# A two-helix minibinder against a peptidase C39-like protein

The target is a peptidase C39-like domain-containing protein from a Candidatus Aminicenantes bacterium, possibly just one domain of it.

Target sequence: MIDDFIPEDNEYYRKFYEKQKKGSCGIACVAVYFHKNIKDVLRVDFPNYKGHMSIRDLHSLLILKYGLQCKWRNNHCKKTINLPPNKSAFARIQWVGKGGKFHGYSSWHEASCNTHFILIDADRFFTNDGGWAEIRWLPEYLEPGYITSYIEVPR

The starting design is a minibinder of 66 residues: MEDEFDEIKDKLNEKLQKKIRKLRELKRNATTEKDKEKYERKMRDAVANFYKKMDKIQELEDKYYQ

Predicted starting complex, target first:
Amino acid sequence: MIDDFIPEDNEYYRKFYEKQKKGSCGIACVAVYFHKNIKDVLRVDFPNYKGHMSIRDLHSLLILKYGLQCKWRNNHCKKTINLPPNKSAFARIQWVGKGGKFHGYSSWHEASCNTHFILIDADRFFTNDGGWAEIRWLPEYLEPGYITSYIEVPR
Amino acid sequence: MEDEFDEIKDKLNEKLQKKIRKLRELKRNATTEKDKEKYERKMRDAVANFYKKMDKIQELEDKYYQ
């Protein structure tokens, strides 16, 4: 599915991000994974969208709407994930860390409420603000954040 | 011990997937809209129950690794 359609123009997703409301990064990841128009995901597949998407909302959408076989996993605030070769992941990034670091936020609660989704696929990861990038750059992209949870999905 | 918690989580994931697959089949075969809504609700309940169990496992894991 992902291999059948890879956006040619990362600038398209950057422009879409600039015009999107806050909290639409999960929607973009779903659109890329399923090769769907972002507006269709937002309007048709997730009509109850209230301006943000939790990882539980995403997991439920994948299972209940798309019938996808997937696993929700806690990643214990690591900068990497352990994926089998035939899997991709929707990963939740949060700017909380071991030892209580908040990375520019006033509290753990505030830091934990600021989440971001990326799509990890083989040796690449997708972000709605940068498009596809090589996986070797993931730790730098995360800095100073961590992957707190992810949903393991088929490639 | 981390592997043991991960195994429990994997089994919970597998059980959820089996239940959702069965409920989706029942929904497809249902002949009334009332029955279709019943199976949809059961699928939502299954997901909610999965999170309840996962929260308990995460709590135990957190205590073990304090």
């Amino acid at each position: 599915m992902i291999d059948d359609f890879i956006p040619e123009d990362n600038e398209y997703y950057r422009k879409f991000y600039e015009k999107q409301k806050k909290g639409s990064c999960g929607i973009a990841c779903v659109a890329v994974y399923f090769h769907k128009n972002i507006k269709d995901v937002l309007r048709v597949d997730f009509p109850n969208y209230k301006g943000h998407m939790s990882i539980r909302d995403l997991h439920s959408l994948l299972i209940l709407k798309y019938g996808l076989q997937c696993k929700w996993r806690n990643n214990h605030c690591k900068k990497t994930i352990n994926l089998p070769p035939n899997k991709s992941a929707f990963a939740r990034i949060q700017w909380v860390g071991k030892g209580g670091k908040f990375h520019g936020y006033s509290s753990w609660h505030e830091a934990s409420c600021n989440t971001h989704f990326i799509l990890i696929d083989a040796d690449r990861f997708f972000t709605n603000d940068g498009g596809w990038a090589e996986i070797r750059w993931l730790p730098e992209y995360l800095e100073p954040g961590y992957i707190t949870s992810y949903i393991e999905v088929p490639r | 011990m981390e592997d043991e918690f991960d195994e429990i989580k994997d089994k919970l994931n597998e059980k959820l997937q089996k239940k959702i697959r069965k409920l989706r089949e029942l929904k497809r075969n249902a002949t009334t809209e009332k029955d279709k809504e019943k199976y949809e609700r059961k699928m939502r309940d299954a997901v909610a129950n999965f999170y309840k169990k996962m929260d308990k496992i995460q709590e135990l894991e957190d205590k073990y690794y304090q």

The target's site runs from a helix bearing R56, H59, I63 and L64, through the G67–C70 loop and the K71–N74 strand, to H76. Each round makes replacements in the incumbent, the best binder so far. All structures and outcomes here are computed predictions, untested by experiment.

## Around the target's H59 and W72

Round 1 combines N13F and E61Q. Binder N13 rests against target K71 and hydrogen-bonds to the W72 backbone, while binder E61 hydrogen-bonds to target H76. Predicted affinity is about conserved. F13 settles against target H59 and W72, and Q61 makes no lasting contact. New aromatic packing may offset the lost bonds, but neither replacement is kept.

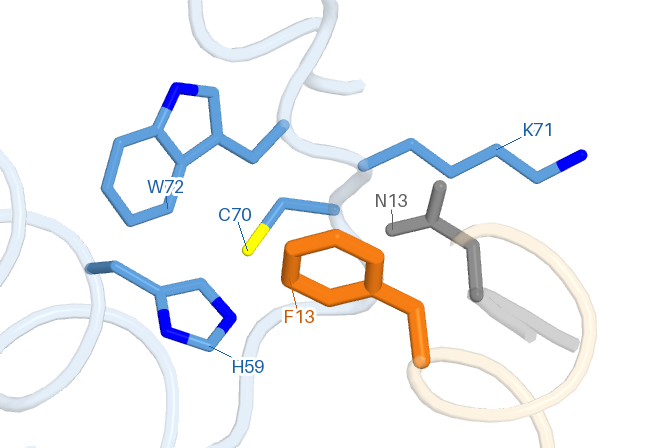
N13F beside target H59, K71 and W72, with the old side chain gray, the new one orange and target residues blue. These views use one predicted model apiece and draw its polar contacts as dashes; the discussion ignores those that don't recur across predictions.

Round 2 pairs N13D with L16F, whose leucine only grazes target H59 and I63. Per the model, the pair probably impairs recognition. The variant cannot be placed reliably, so contacts offer no explanation.

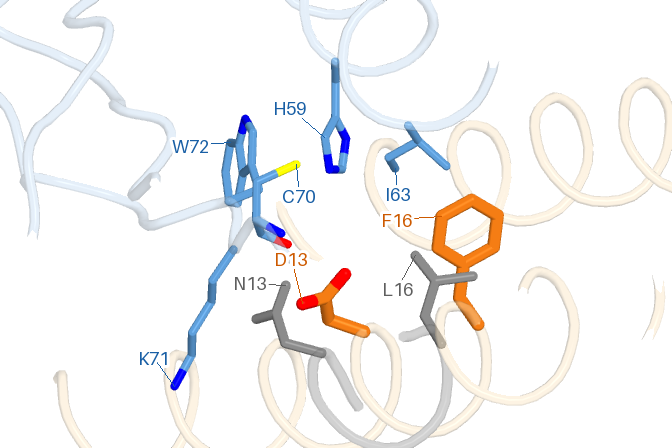
N13D and L16F near target H59, I63 and W72.

Round 3 makes Y51D and M54H. Binder Y51 lies against target R56 and hydrogen-bonds to H59, while binder M54 brushes target W72. The variant is predicted to be better able to bind, and becomes the incumbent. D51 forms a salt bridge with target R56, H54 packs against W72, and binder N13 shifts its hydrogen bonds to target H59 and the C70 backbone. Charge pairing and ring packing are both plausible contributors.

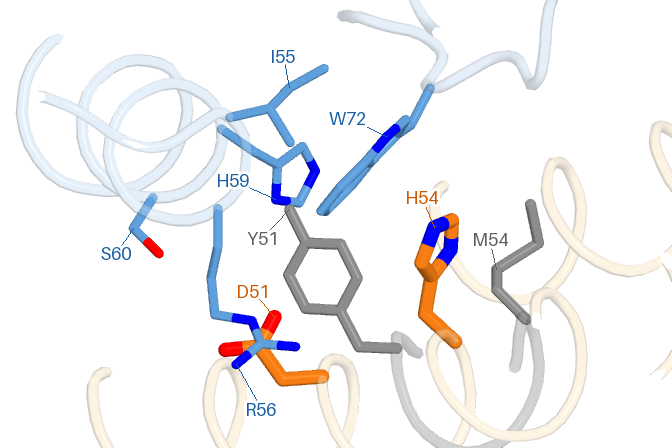
Y51D and M54H with target R56, H59 and W72.

## The target's strand and its flanks

Round 4 tries E61T, where the glutamate lies along target N74 and H76 and hydrogen-bonds to the latter. The variant shows reduced binding in the model. T61 only skims N74, and binder D6 loses its salt bridge to target R73. Threonine may be too short or suit the helix poorly; the lost H76 bond is an incomplete explanation, since round 1 tolerates that loss.

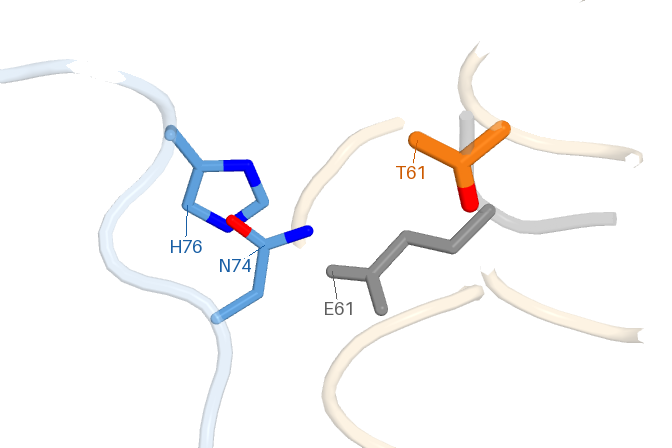
E61T beside target N74 and H76.

Round 5 brings E2L and I20F. Binder E2 is in marginal contact with target H76, and binder I20 sits against target I63 and L64. Compared with the incumbent, the model shows a large loss of affinity. No dependable binding mode emerges. The ring might crowd position 20, though E2L cannot be excluded.

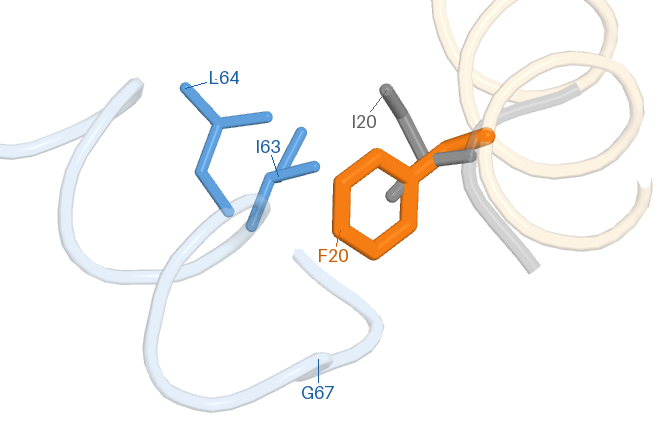
I20F near target I63, L64 and G67.

Round 6 makes D10N, at an aspartate that leans on target K71 and forms a salt bridge with R73. Swap it in and the design ends up a much weaker predicted binder. N10 scarcely reaches either residue. Asparagine is nearly the same size as aspartate but neutral, so negative charge is probably what this basic stretch needs.

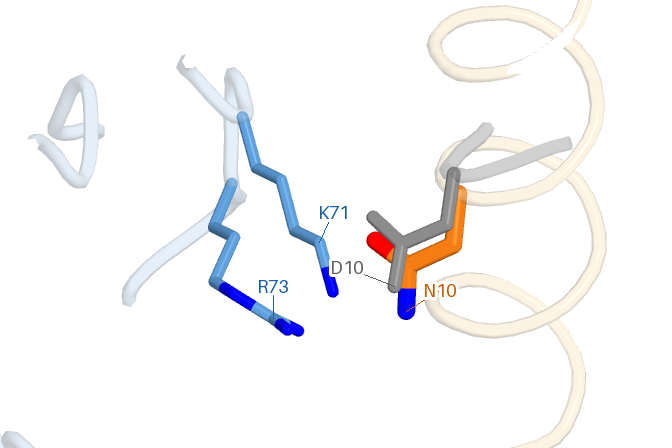
D10N facing target K71 and R73.

Round 7 combines K9V and N13I. Binder K9 lightly brushes target W72, R73 and N74, and binder N13 bonds to target H59 and the C70 backbone. Together the replacements severely compromise predicted affinity. The model finds no trustworthy arrangement, leaving the cause open, though both new residues are β-branched and may strain the helix.

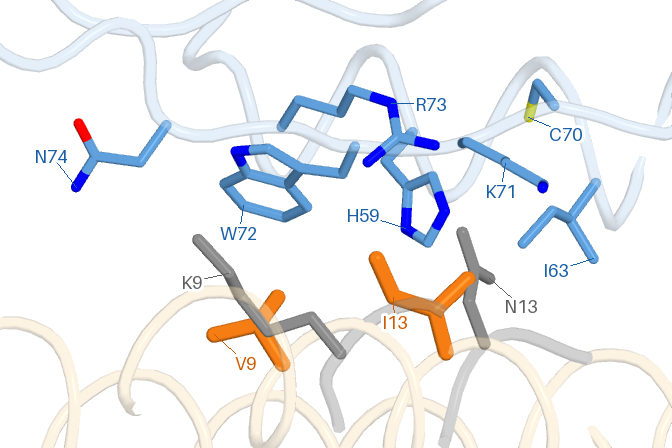
K9V and N13I near target H59, C70, W72 and R73.

Round 8 makes D6E and D55Q, at aspartates that form salt bridges with target R73 and R56, respectively. Per the model, the pair probably weakens recognition. E6 keeps its bridge but no longer packs against R73, and Q55 offers R56 only a hydrogen bond. Either the added length or the missing charge could be responsible.

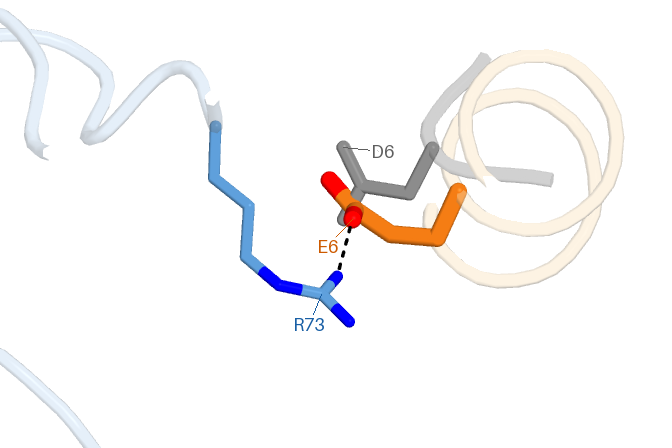
D6E with target R73.

## Helix 1 and the target's H59–C70 stretch

Round 9 tries E2R and R24E. Binder E2 grazes target H76, and binder R24 hydrogen-bonds to the target's L64 backbone. The variant is predicted to be about as able to bind, and the incumbent stays. R2 holds no contact and E24 hardly meets L64, suggesting that neither position is critical, unless their effects cancel.

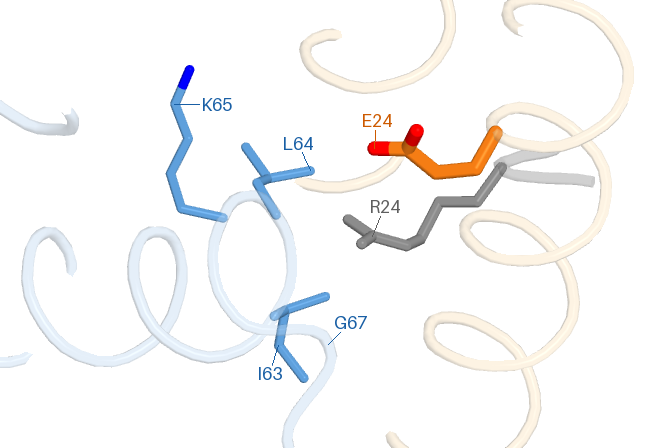
R24E near target I63, L64 and K65.

Round 10 pairs N13W, at the asparagine bonded to target H59 and C70, with Y65N, whose tyrosine rests on target H76. Modelled binding is greatly reduced. The variant has no credible placement. Tryptophan may be too large where phenylalanine once fitted, or the tyrosine's packing may be missed.

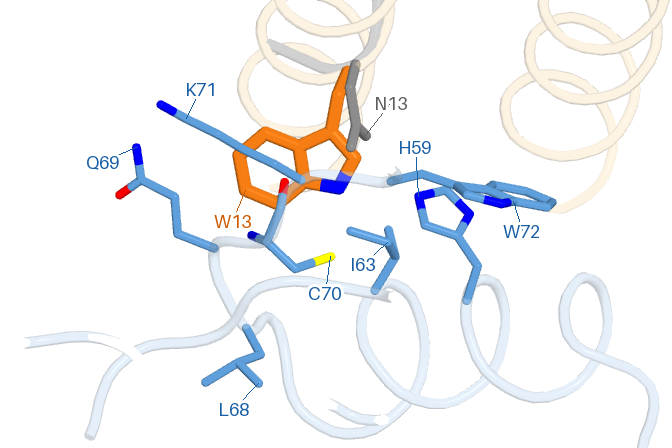
N13W, laid onto the earlier design's pose, with target H59, C70 and W72.

Round 11 makes I20T, where the isoleucine contacts target I63 and L64. Compared with the incumbent, predicted affinity shows essentially no change. T20 retains I63, and binder R24 gains a bond to that residue's backbone. A smaller branched side chain apparently suffices, but it is not adopted here.

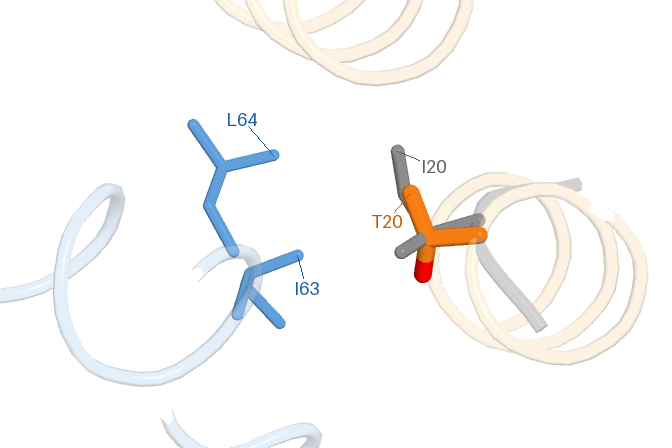
I20T against target I63 and L64.

Round 12 tries Q17F. The glutamine lies against target I63 and Q69 and hydrogen-bonds to the C70 backbone. Swap in phenylalanine and the design ends up a stronger predicted binder, becoming the incumbent. F17 lies across target L68 and Q69, and binder R24 now meets target G67. Covering this loop with a flat, nonpolar ring seems worth more than the hydrogen bond.

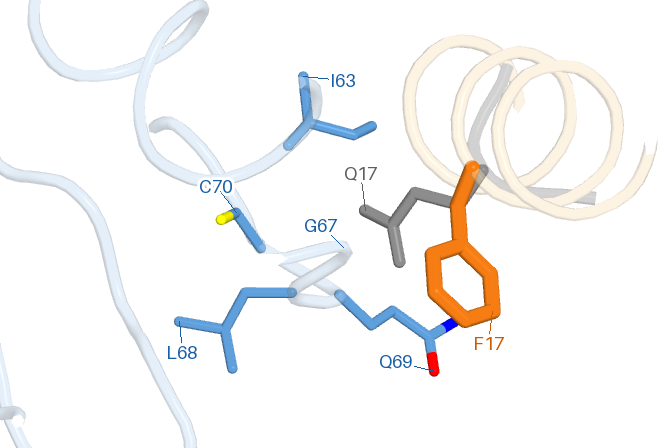
Q17F with target I63, L68, Q69 and C70.

Round 13 makes F17M, exchanging the ring that lies on target L68 and Q69. Introduced into the binder, it compromises predicted affinity. M17 reaches target I63 and G67 as well, but binder R24 loses touch with target G67 and the K65 backbone. Broader contact is not enough, perhaps because flexible methionine pays more to be held in place.

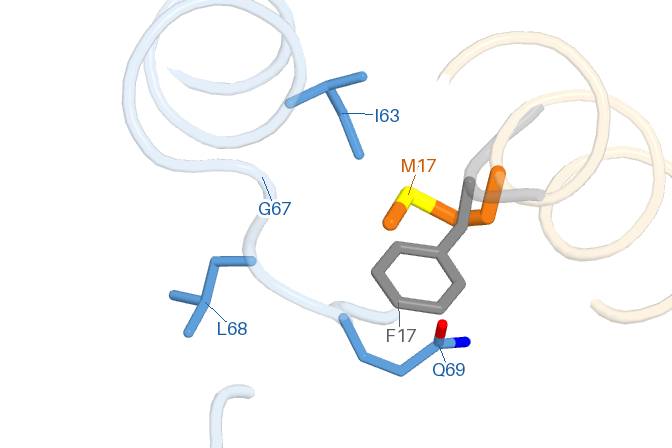
F17M with target I63, G67, L68 and Q69.

## The rim of the interface

Round 14 combines M43L and Q66Y. Binder M43 brushes target L64, and the terminal Q66 has no persistent partner. Per the model, the pair probably impairs recognition severely. Yet L43 packs against target L64, and Y66 meets C77 and bonds to the H76 backbone. These added contacts do not explain the loss.

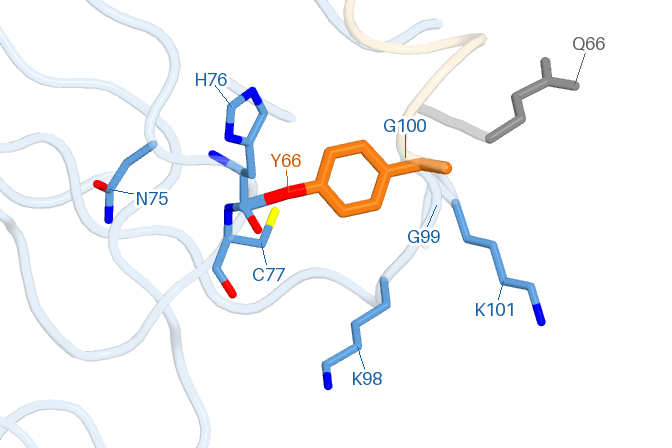
Q66Y near target H76, C77 and K98.

Round 15 makes E2N and I20T. Binder E2 skims target H76 and K78, and binder I20 contacts target I63 and L64. The variant is predicted to be better able to bind, and becomes the incumbent. N2 has no stable partner, T20 keeps target I63, and binder R24 trades target K65 and G67 for the I63 backbone. I20T alone was neutral, which hints at E2N, but that was before F17 arrived, so the cause remains uncertain.

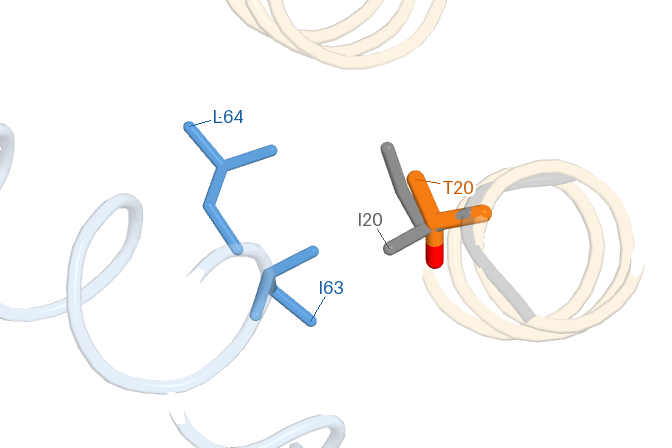
I20T with target I63 and L64.

Round 16 tries N29G and Q58L. Binder N29 makes no regular contact, and binder Q58 just reaches target N74. The variant shows reduced binding in the model. The new residues engage no more than the old, and binder D6 loses its bridge to target R73. Glycine may loosen helix 1, although Q58L could also contribute.

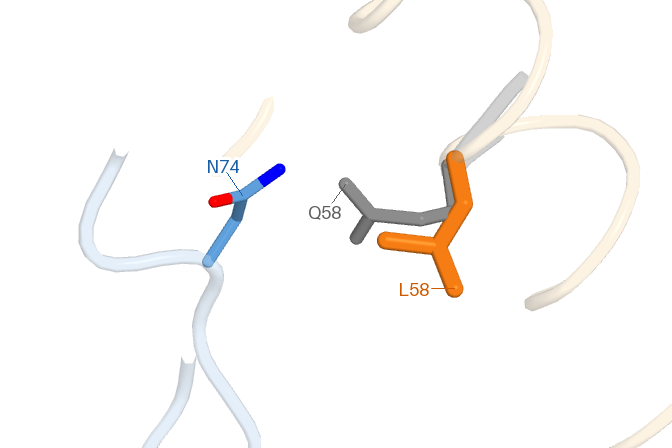
Q58L beside target N74.

## The interface as a whole

The best design comes from round 15 and carries E2N, Q17F, I20T, Y51D and M54H. It is predicted to bind far better than the start, with a confidently modelled interface.

Final sequence: MNDEFDEIKDKLNEKLFKKTRKLRELKRNATTEKDKEKYERKMRDAVANFDKKHDKIQELEDKYYQ

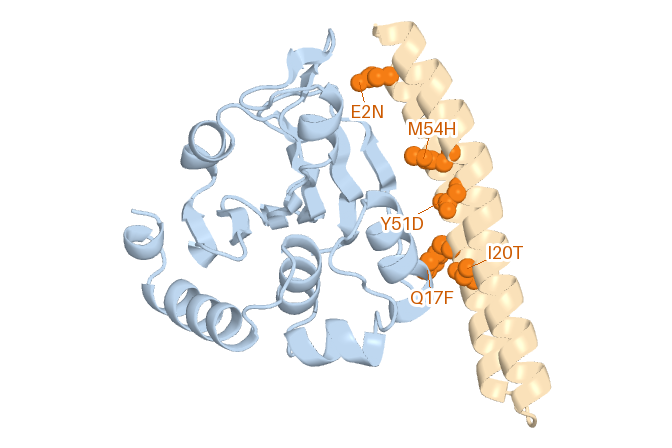
The whole final complex, with the target pale blue, the binder pale orange and side chains that differ from the start as orange spheres.

The predictions favor acids opposite the target's arginines: binder D6 and D10 at R73, and D51 and D55 at R56. The evidence is clearest for D10. They also favor an aromatic ring at binder position 17, over the target's G67–Q69 loop, and a compact isoleucine or threonine at position 20, against target I63.

In the favored design, binder F50 and H54 cover target W72, binder N13 hydrogen-bonds to target H59, and binder E61, D62 and Y65 engage target N74 and H76.

The predictions argue against neutralizing D10, shortening E61 to threonine or exchanging F17 for methionine. Extra bulk at position 20, glycine within helix 1, and aspartate, isoleucine or tryptophan at position 13 also look risky, though each appears only alongside another replacement.